The surface covered by the binder ran from a glycine-containing loop onto a helix, with a strand on one flank and a second helix on the other, and it mixed nonpolar side chains with charged ones. It belonged to protein-N(pi)-phosphohistidine--D-fructose phosphotransferase from Hyphomicrobiales, possibly just one domain of that enzyme.

The target sequence was: MIGDKILVIAVTGCVSGVAHTYMAAEAIREICRKQGWRVQVETQGALGIENPLTPEVIETADVVVLAADVDLADLDRFAGRRIIRTDVRTPLRMPDRIARAVARVAHLQNGYVMDL

The starting minibinder, of 71 residues, was: SNSDDLFEYTVKFIIDIDGKIKIPITLIFRDIPKDNFDQIDEVITKIVNQYKKLGKVKITDFRLRRNDDDQ

Here is the predicted structure of the unmutated complex.
């Protein structure tokens, strides 16, 4: 992956507060911007699903970040992808931890799942 | 580099009343320390919940900028 830009896709979700879902999405976008990674983020919050990931972007993604305090909808679309699972707050509180996890997982076998 | 940085949070949403009336709302929170994101979430949530009494609420923009990123 050295020399090629990583494509990160993410899904964020939370029921305890409205803004955490969007704060996490923005945090993930900022992490990826600082690393030079491409990123698309879908939100599944109290206001519904927004910015849904397309089949094309899922097919090409290097890493899936699931940052949620709730069961996310439609997770079967990520079957066989490299997945990082974390809570909704970690991208806000510990952005370097997310960045290191993405960089590591992007080099692992397809279907690898990391729990933060 | 810790809690010294102050941030501006911008939240835009639309209140859709019966699919016919669309009210855009912009909230701006200035001079917010980095450590206060939970408190900002609580405030935004309370505001959004009040507006949900009027109609369907959709977040259309959420931005975070450091206050002195002007130059």
């Amino acid at each position: 992956m050295i020399g090629d830009k990583i494509l990160v896709i993410a899904v964020t979700g939370c029921v305890s507060g409205v803004a955490h879902t969007y704060m996490a999405a923005e945090a993930i976008r900022e992490i990826c911007r600082k690393q030079g990674w491409r990123v698309q983020v879908e939100t599944q919050g109290a206001l519904g699903i927004e910015n849904p990931l397309t089949p094309e972007v899922i097919e090409t993604a290097d890493v899936v970040v699931l940052a949620a305090d709730v069961d996310l909808a439609d997770l079967d679309r990520f079957a066989g992808r490299r997945i990082i699972r974390t809570d909704v707050r970690t991208p806000l509180r510990m952005p370097d931890r997310i960045a290191r996890a993405v960089a590591r997982v992007a080099h692992l076998q397809n279907g690898y799942v990391m729990d933060l | 580099s810790n809690s010294d940085d102050l941030f501006e949070y911008t939240v835009k949403f639309i209140i859709d009343i019966d699919g016919k009336i669309k009210i855009p709302i912009t909230l701006i929170f200035r001079d917010i320390p980095k450590d206060n994101f939970d408190q900002i979430d609580e405030v935004i949530t309370k505001i959004v919940n009040q507006y949900k009494k009027l109609g369907k609420v959709k977040i259309t923009d959420f931005r975070l900028r450091r206050n002195d990123d002007d130059q």

All structures and binding outcomes here were computed, and none came from experiment. The starting design had no reliable placement on the target. Each mutant carried one or two swaps in the binder and was compared with the incumbent, the best design up to that point.

The K34G mutant was predicted to bind more strongly and became the incumbent. The binder now settled into a defined position, although G34, in a loop, made no lasting contact with the target. Glycine may have allowed a more favorable turn, but no direct contact explained the gain.

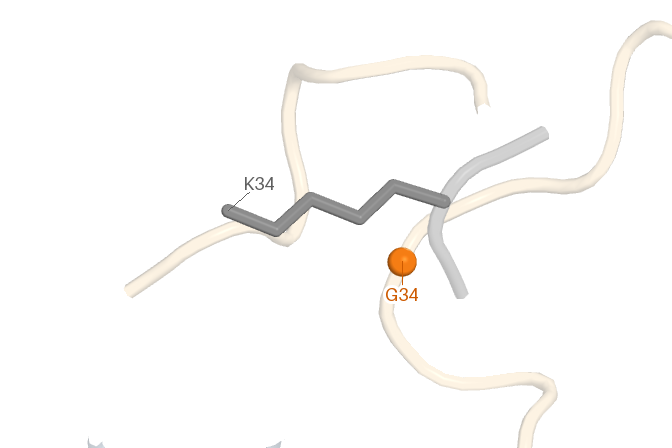
K34G is shown with no target residue close enough to draw; in all close-ups the old side chain is gray, the new one orange and any target residues blue. In every panel, a dashed line is a polar contact in that particular model; some don't hold up in repeat predictions, and the text doesn't count them.

The I59T mutant was expected to bind less tightly than the incumbent and was dropped. On the binder's third strand, I59 had rested against target Y22 and L47, and with threonine the placement became uncertain. A smaller, more polar side chain probably covered that greasy pair poorly.

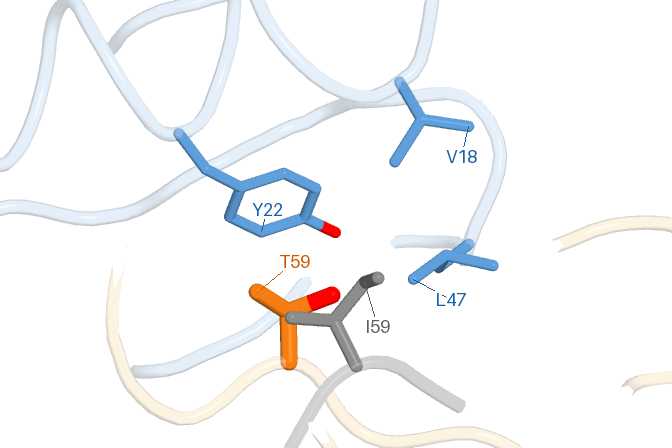
I59T is shown with target V18, Y22 and L47.

With D38E+I40V, the modelled grip on the target was about the same, so the incumbent stayed. Both swaps lay in the binder's first helix. E38 kept the aspartate's hydrogen bond to target H20 and its salt bridges to target R89 and R93, while V40 met target M23 as isoleucine had. Preserving the charge and the nonpolar contact was apparently enough.

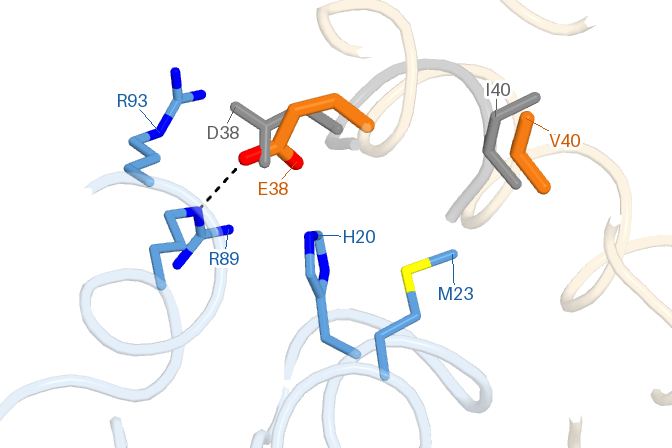
D38E+I40V is shown with target H20, M23, R89 and R93.

The N2M+Y9K mutant was predicted to bind far less strongly and was discarded. Binder N2, in a loop, had no regular partner, whereas Y9 on the first strand had leaned on target M23. The mutant could not be placed reliably. Putting a charge beside methionine seemed the likelier cause, though the swaps were not separated.

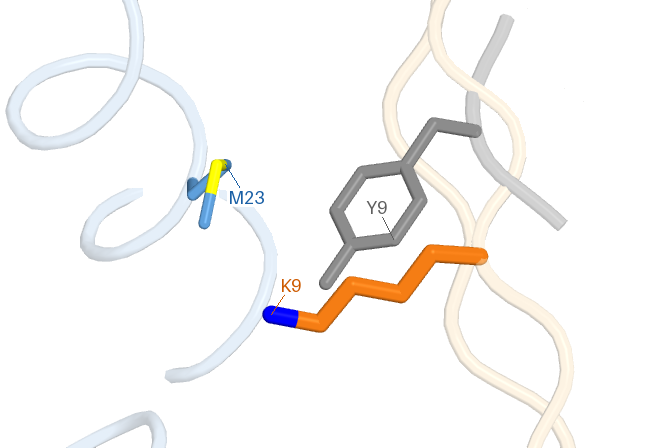
Y9K is shown with target M23.

The I44N mutant was computed to bind much less tightly than the incumbent and was rejected. I44, in the first helix, had sat against target A19, and asparagine left no convincing complex. An alanine methyl offers an amide nothing to bond with, which plausibly made burying it costly.

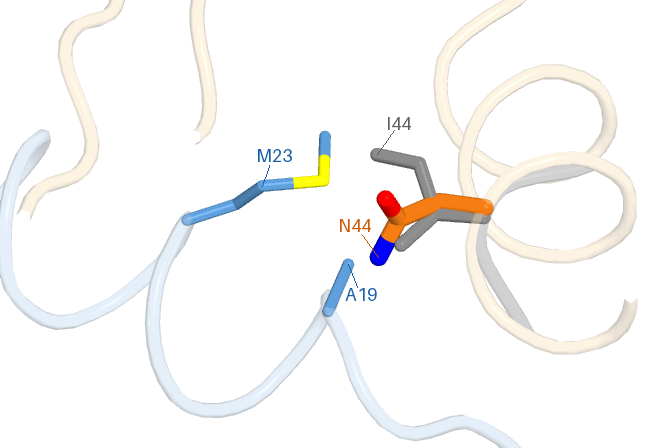
I44N is shown with target A19 and M23.

With F29E, the binder was predicted to grip the target better, and the swap was kept. Neither residue at this second-strand position touched the target consistently. Elsewhere, binder L64 gained a contact with target M23, while binder Y9 left that methionine and binder F37 left target R93. The benefit was presumably indirect, perhaps a small change in seating.

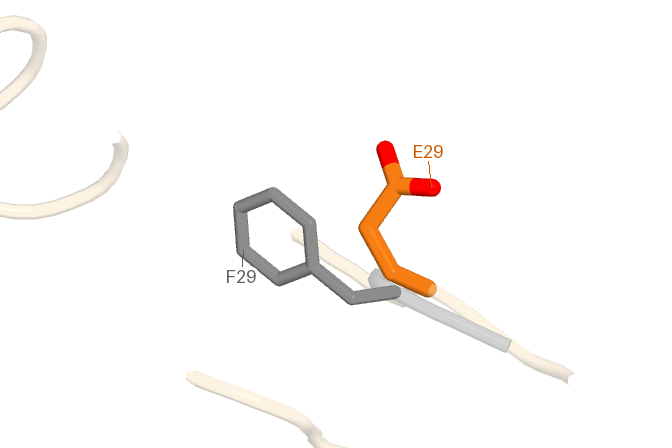
F29E is shown with no target residue near enough to draw.

The F37L+I40R mutant was expected to bind far less strongly and was dropped. In the first helix, F37 had lain against target M23 and L92, and I40 had only grazed M23. Afterwards the binder had no dependable position. Losing the ring or adding a charge near this nonpolar patch could each have been responsible.

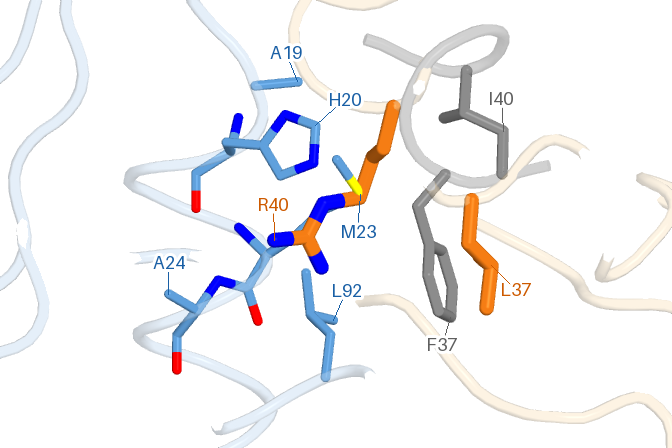
F37L+I40R is laid onto the earlier design's pose, with target A19, H20, M23, A24 and L92.

The D41M+K58S mutant was modelled as binding much less tightly than the incumbent and was set aside, its placement now unclear. Binder K58, on the third strand, had merely brushed target E50. D41, in the first helix, had nestled against target G17, A19 and H20, hydrogen bonding to the backbone of V18, A19 and H20 and to the H20 side chain. Where a loop enters a helix like this, exposed backbone NH groups suit a carboxylate. Methionine could hardly replace those bonds, making it the stronger suspect.

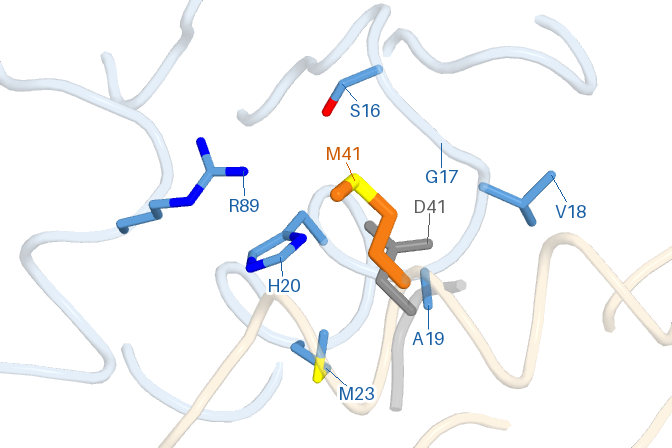
D41M is laid onto the earlier design's pose, with target S16 through H20, M23 and R89.

With V48Y, the predicted grip was far worse, and valine stayed. V48, in the first helix, had fitted against target V18, but the tyrosine mutant found no clear seat. The ring was probably too bulky for the space.

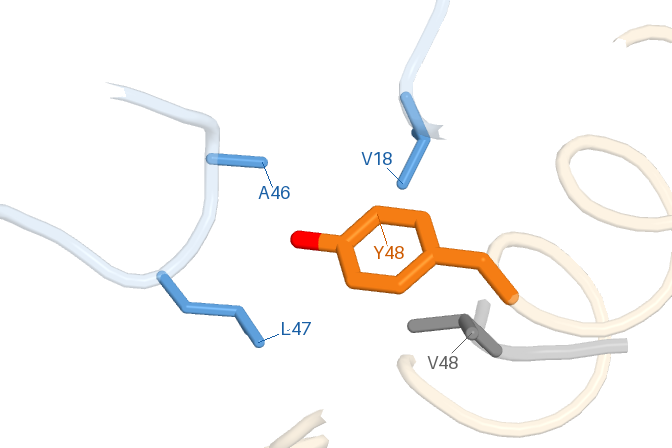
V48Y is shown with target V18, A46 and L47.

The F37K mutant was computed to bind far less strongly and was discarded. Phenylalanine had covered target M23 and L92, and with lysine the complex became ill defined. This swap isolated binder position 37 and suggested that a flexible, charged chain was a poor substitute for a flat hydrophobic ring.

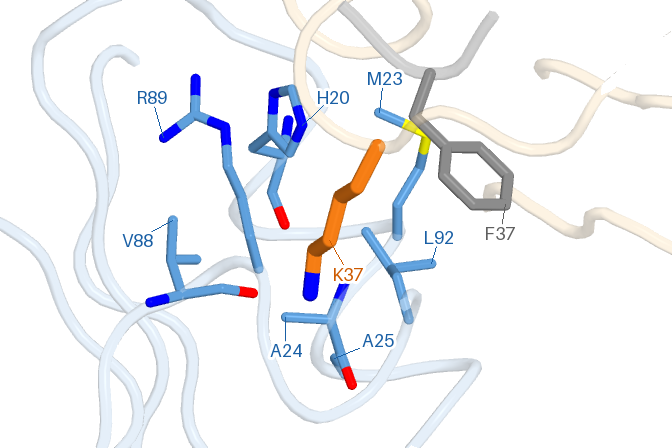
F37K is laid onto the earlier design's pose, with target residues including H20, M23, R89 and L92.

The D41N+L64N mutant was predicted to bind less tightly than the incumbent and was not kept. It removed the charge facing the target backbone at V18 to H20 and made polar the fourth-strand leucine that had touched target M23. No trustworthy placement remained, and either loss could have contributed.

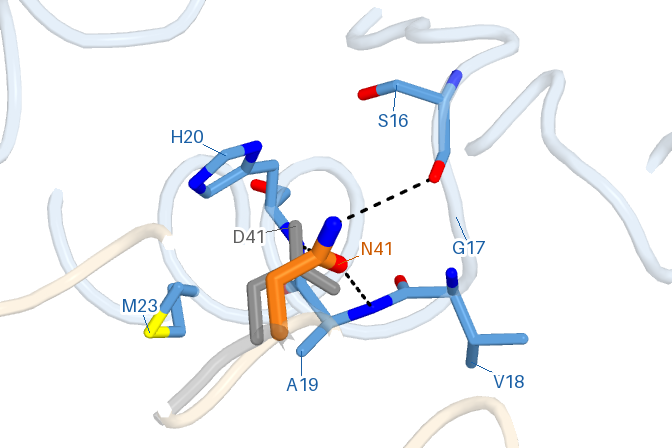
D41N is shown with target S16 through H20 and M23.

With D41E, the binder was expected to grip the target worse, so aspartate stayed. Glutamate preserved the hydrogen bonds to target V18, A19 and H20 and added packing against V18, but binder T45 lost its own packing there. The charge seemed to suit the site, while the extra methylene may have nudged the binder helix away.

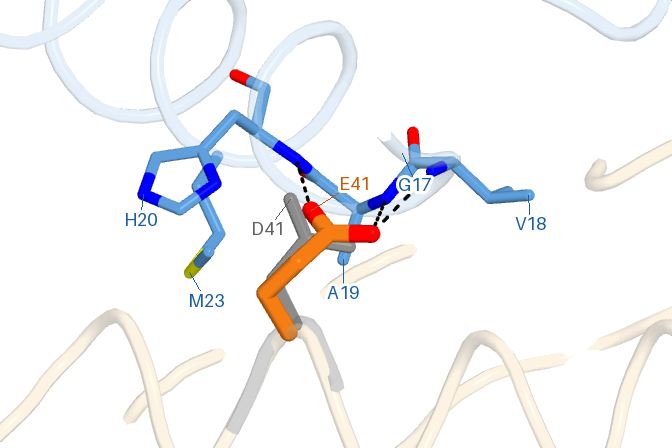
D41E is shown with target G17 through H20 and M23.

The D41Q+R65L mutant was predicted to bind far less strongly and was rejected. Binder R65, on the fourth strand, had only skimmed target E30, whereas D41 had held the backbone at target V18 to H20. The mutant's position was unresolved. Glutamine, both longer and uncharged, was the more plausible cause, though R65L was not tested alone.

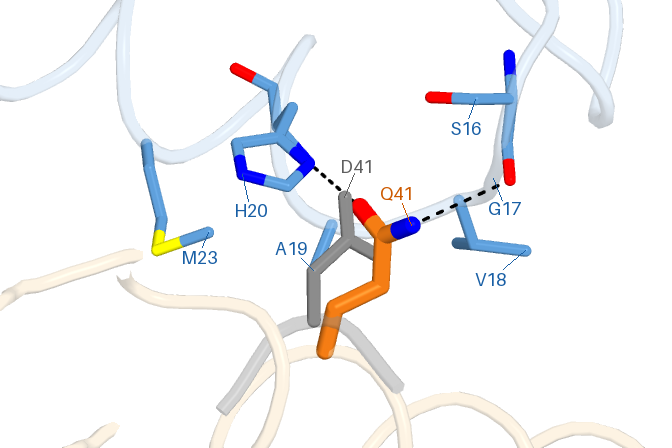
D41Q is shown with target S16 through H20 and M23.

The Q71N mutant was computed to bind about as tightly as the incumbent and was not adopted. The binder's last residue made no persistent target contact in either form. Binder V57 picked up target L47 and binder L64 lost target M23, with no evident net effect.

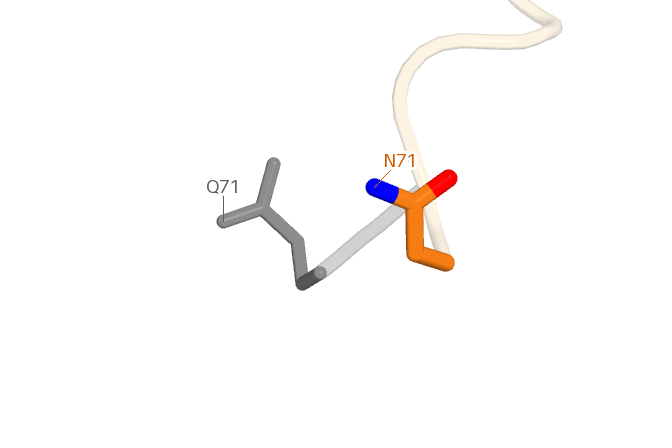
Q71N is shown with the old binder laid onto the new pose and no target residue in drawing range.

With I32V, the modelled grip was worse, and isoleucine stayed. Neither side chain at this second-strand position engaged the target steadily, so the contacts did not explain the result. Removing a carbon might have loosened the binder's own fold.

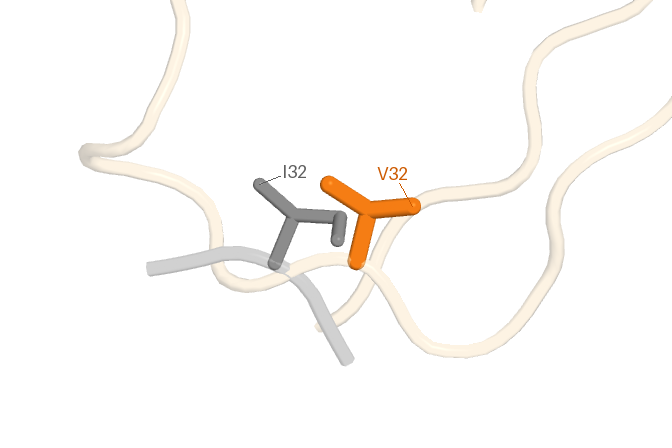
I32V is shown with no target residue close enough to draw.

The N36S+L64F mutant was predicted to bind far more strongly and became the incumbent. Binder loop position 36 had no stable partner before or after. On the fourth strand, leucine had reached only target M23, while phenylalanine spread over M23, E26 and L92. Binder F37 also gained target H20, and binder V48 gained target L47. In exchange, binder D38 lost its bonds to target H20 and R93, and binder F62 left target A19. Broader coverage by the ring was an attractive explanation, although the gain belonged to the pair.

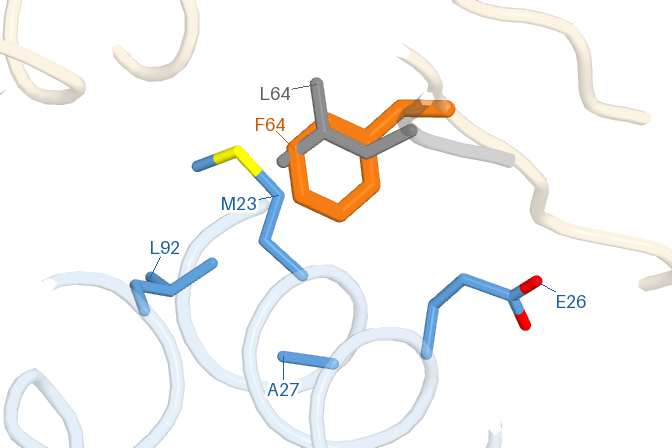
L64F is shown with target M23, E26, A27 and L92.

The D41R+T45S mutant was expected to bind much less tightly than the incumbent and was dropped. Binder T45, a helical turn from D41, had both touched target V18 and hydrogen bonded to its backbone. The mutant lacked a credible docking position. Arginine probably brought too much bulk and an unfavorable charge to the backbone site that aspartate had filled, and serine's missing methyl may have added to the cost.

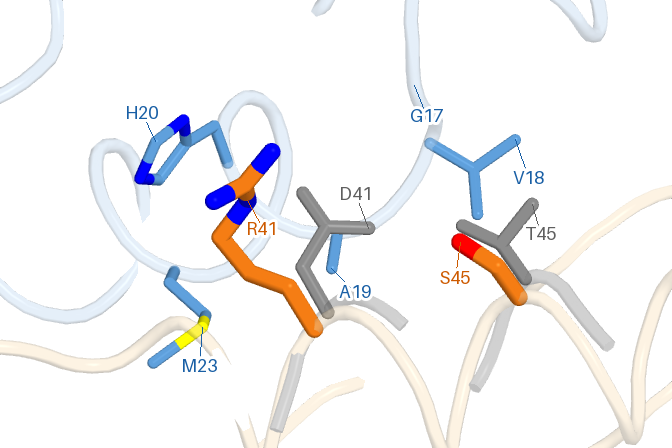
D41R+T45S is shown with target G17 through H20 and M23.

With F37M, the predicted grip was far worse, and phenylalanine stayed. Methionine still reached target M23 and L92 but lost H20, and binder V48 came off target L47. New contacts from binder D38, F62 and F64 to target H20, A19 and A27, respectively, did not compensate. Together with the lysine and leucine mutants, this suggested that the ring's shape and rigidity mattered beyond simple greasiness.

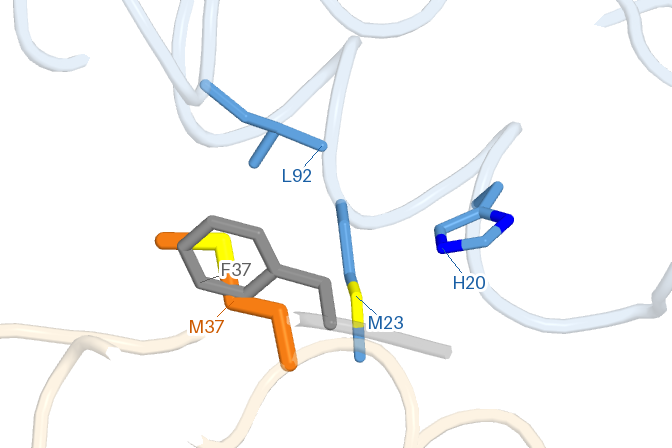
F37M is shown with target H20, M23 and L92.

The R63K+R65Y mutant was computed to bind more strongly, and both fourth-strand swaps were kept. K63 only brushed target E26, as arginine had, and binder position 65 had no lasting contact either way. Binder F37 even lost its contact with target H20, so the interface offered no clear reason for the gain.

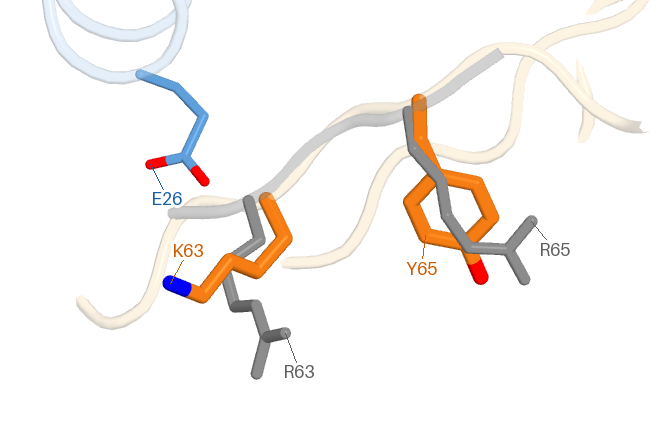
R63K+R65Y is shown with target E26.

That mutant was the best design overall. It carried F29E+K34G+N36S+R63K+L64F+R65Y, had a confidently modelled interface, and was predicted to bind far better than the start.

Its sequence was: SNSDDLFEYTVKFIIDIDGKIKIPITLIERDIPGDSFDQIDEVITKIVNQYKKLGKVKITDFKFYRNDDDQ

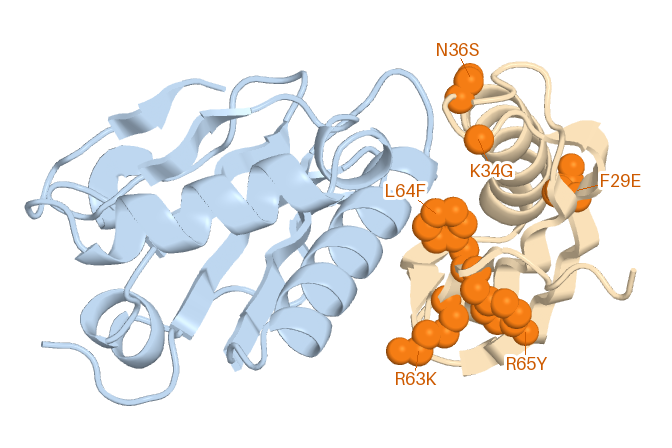
The whole final complex is shown with the target pale blue, the binder pale orange and the side chains that differ from the start as orange spheres.

At the center of the interface, the predictions favored a short carboxylate, binder D41, facing the target backbone at V18 to H20. Beside it they favored aromatic rings, binder F37 and probably F64, over target M23 and L92. Compact aliphatic residues suited the rest of the patch: binder I44 on target A19, binder V48 on target V18 and L47, and binder I59 on target Y22 and L47. The final model also had binder T45 bonded to the target V18 backbone, binder F62 on target Y22 and M23, and the binder D35 backbone bonded to target R93, though none of these was tested alone. At the edge, binder D38 paired with target R89, and either acid appeared acceptable there.

The predictions argued against lengthening, neutralizing or reversing the acid at binder position 41, giving up the ring at 37, making 44 or 59 polar, and placing a bulky ring at 48.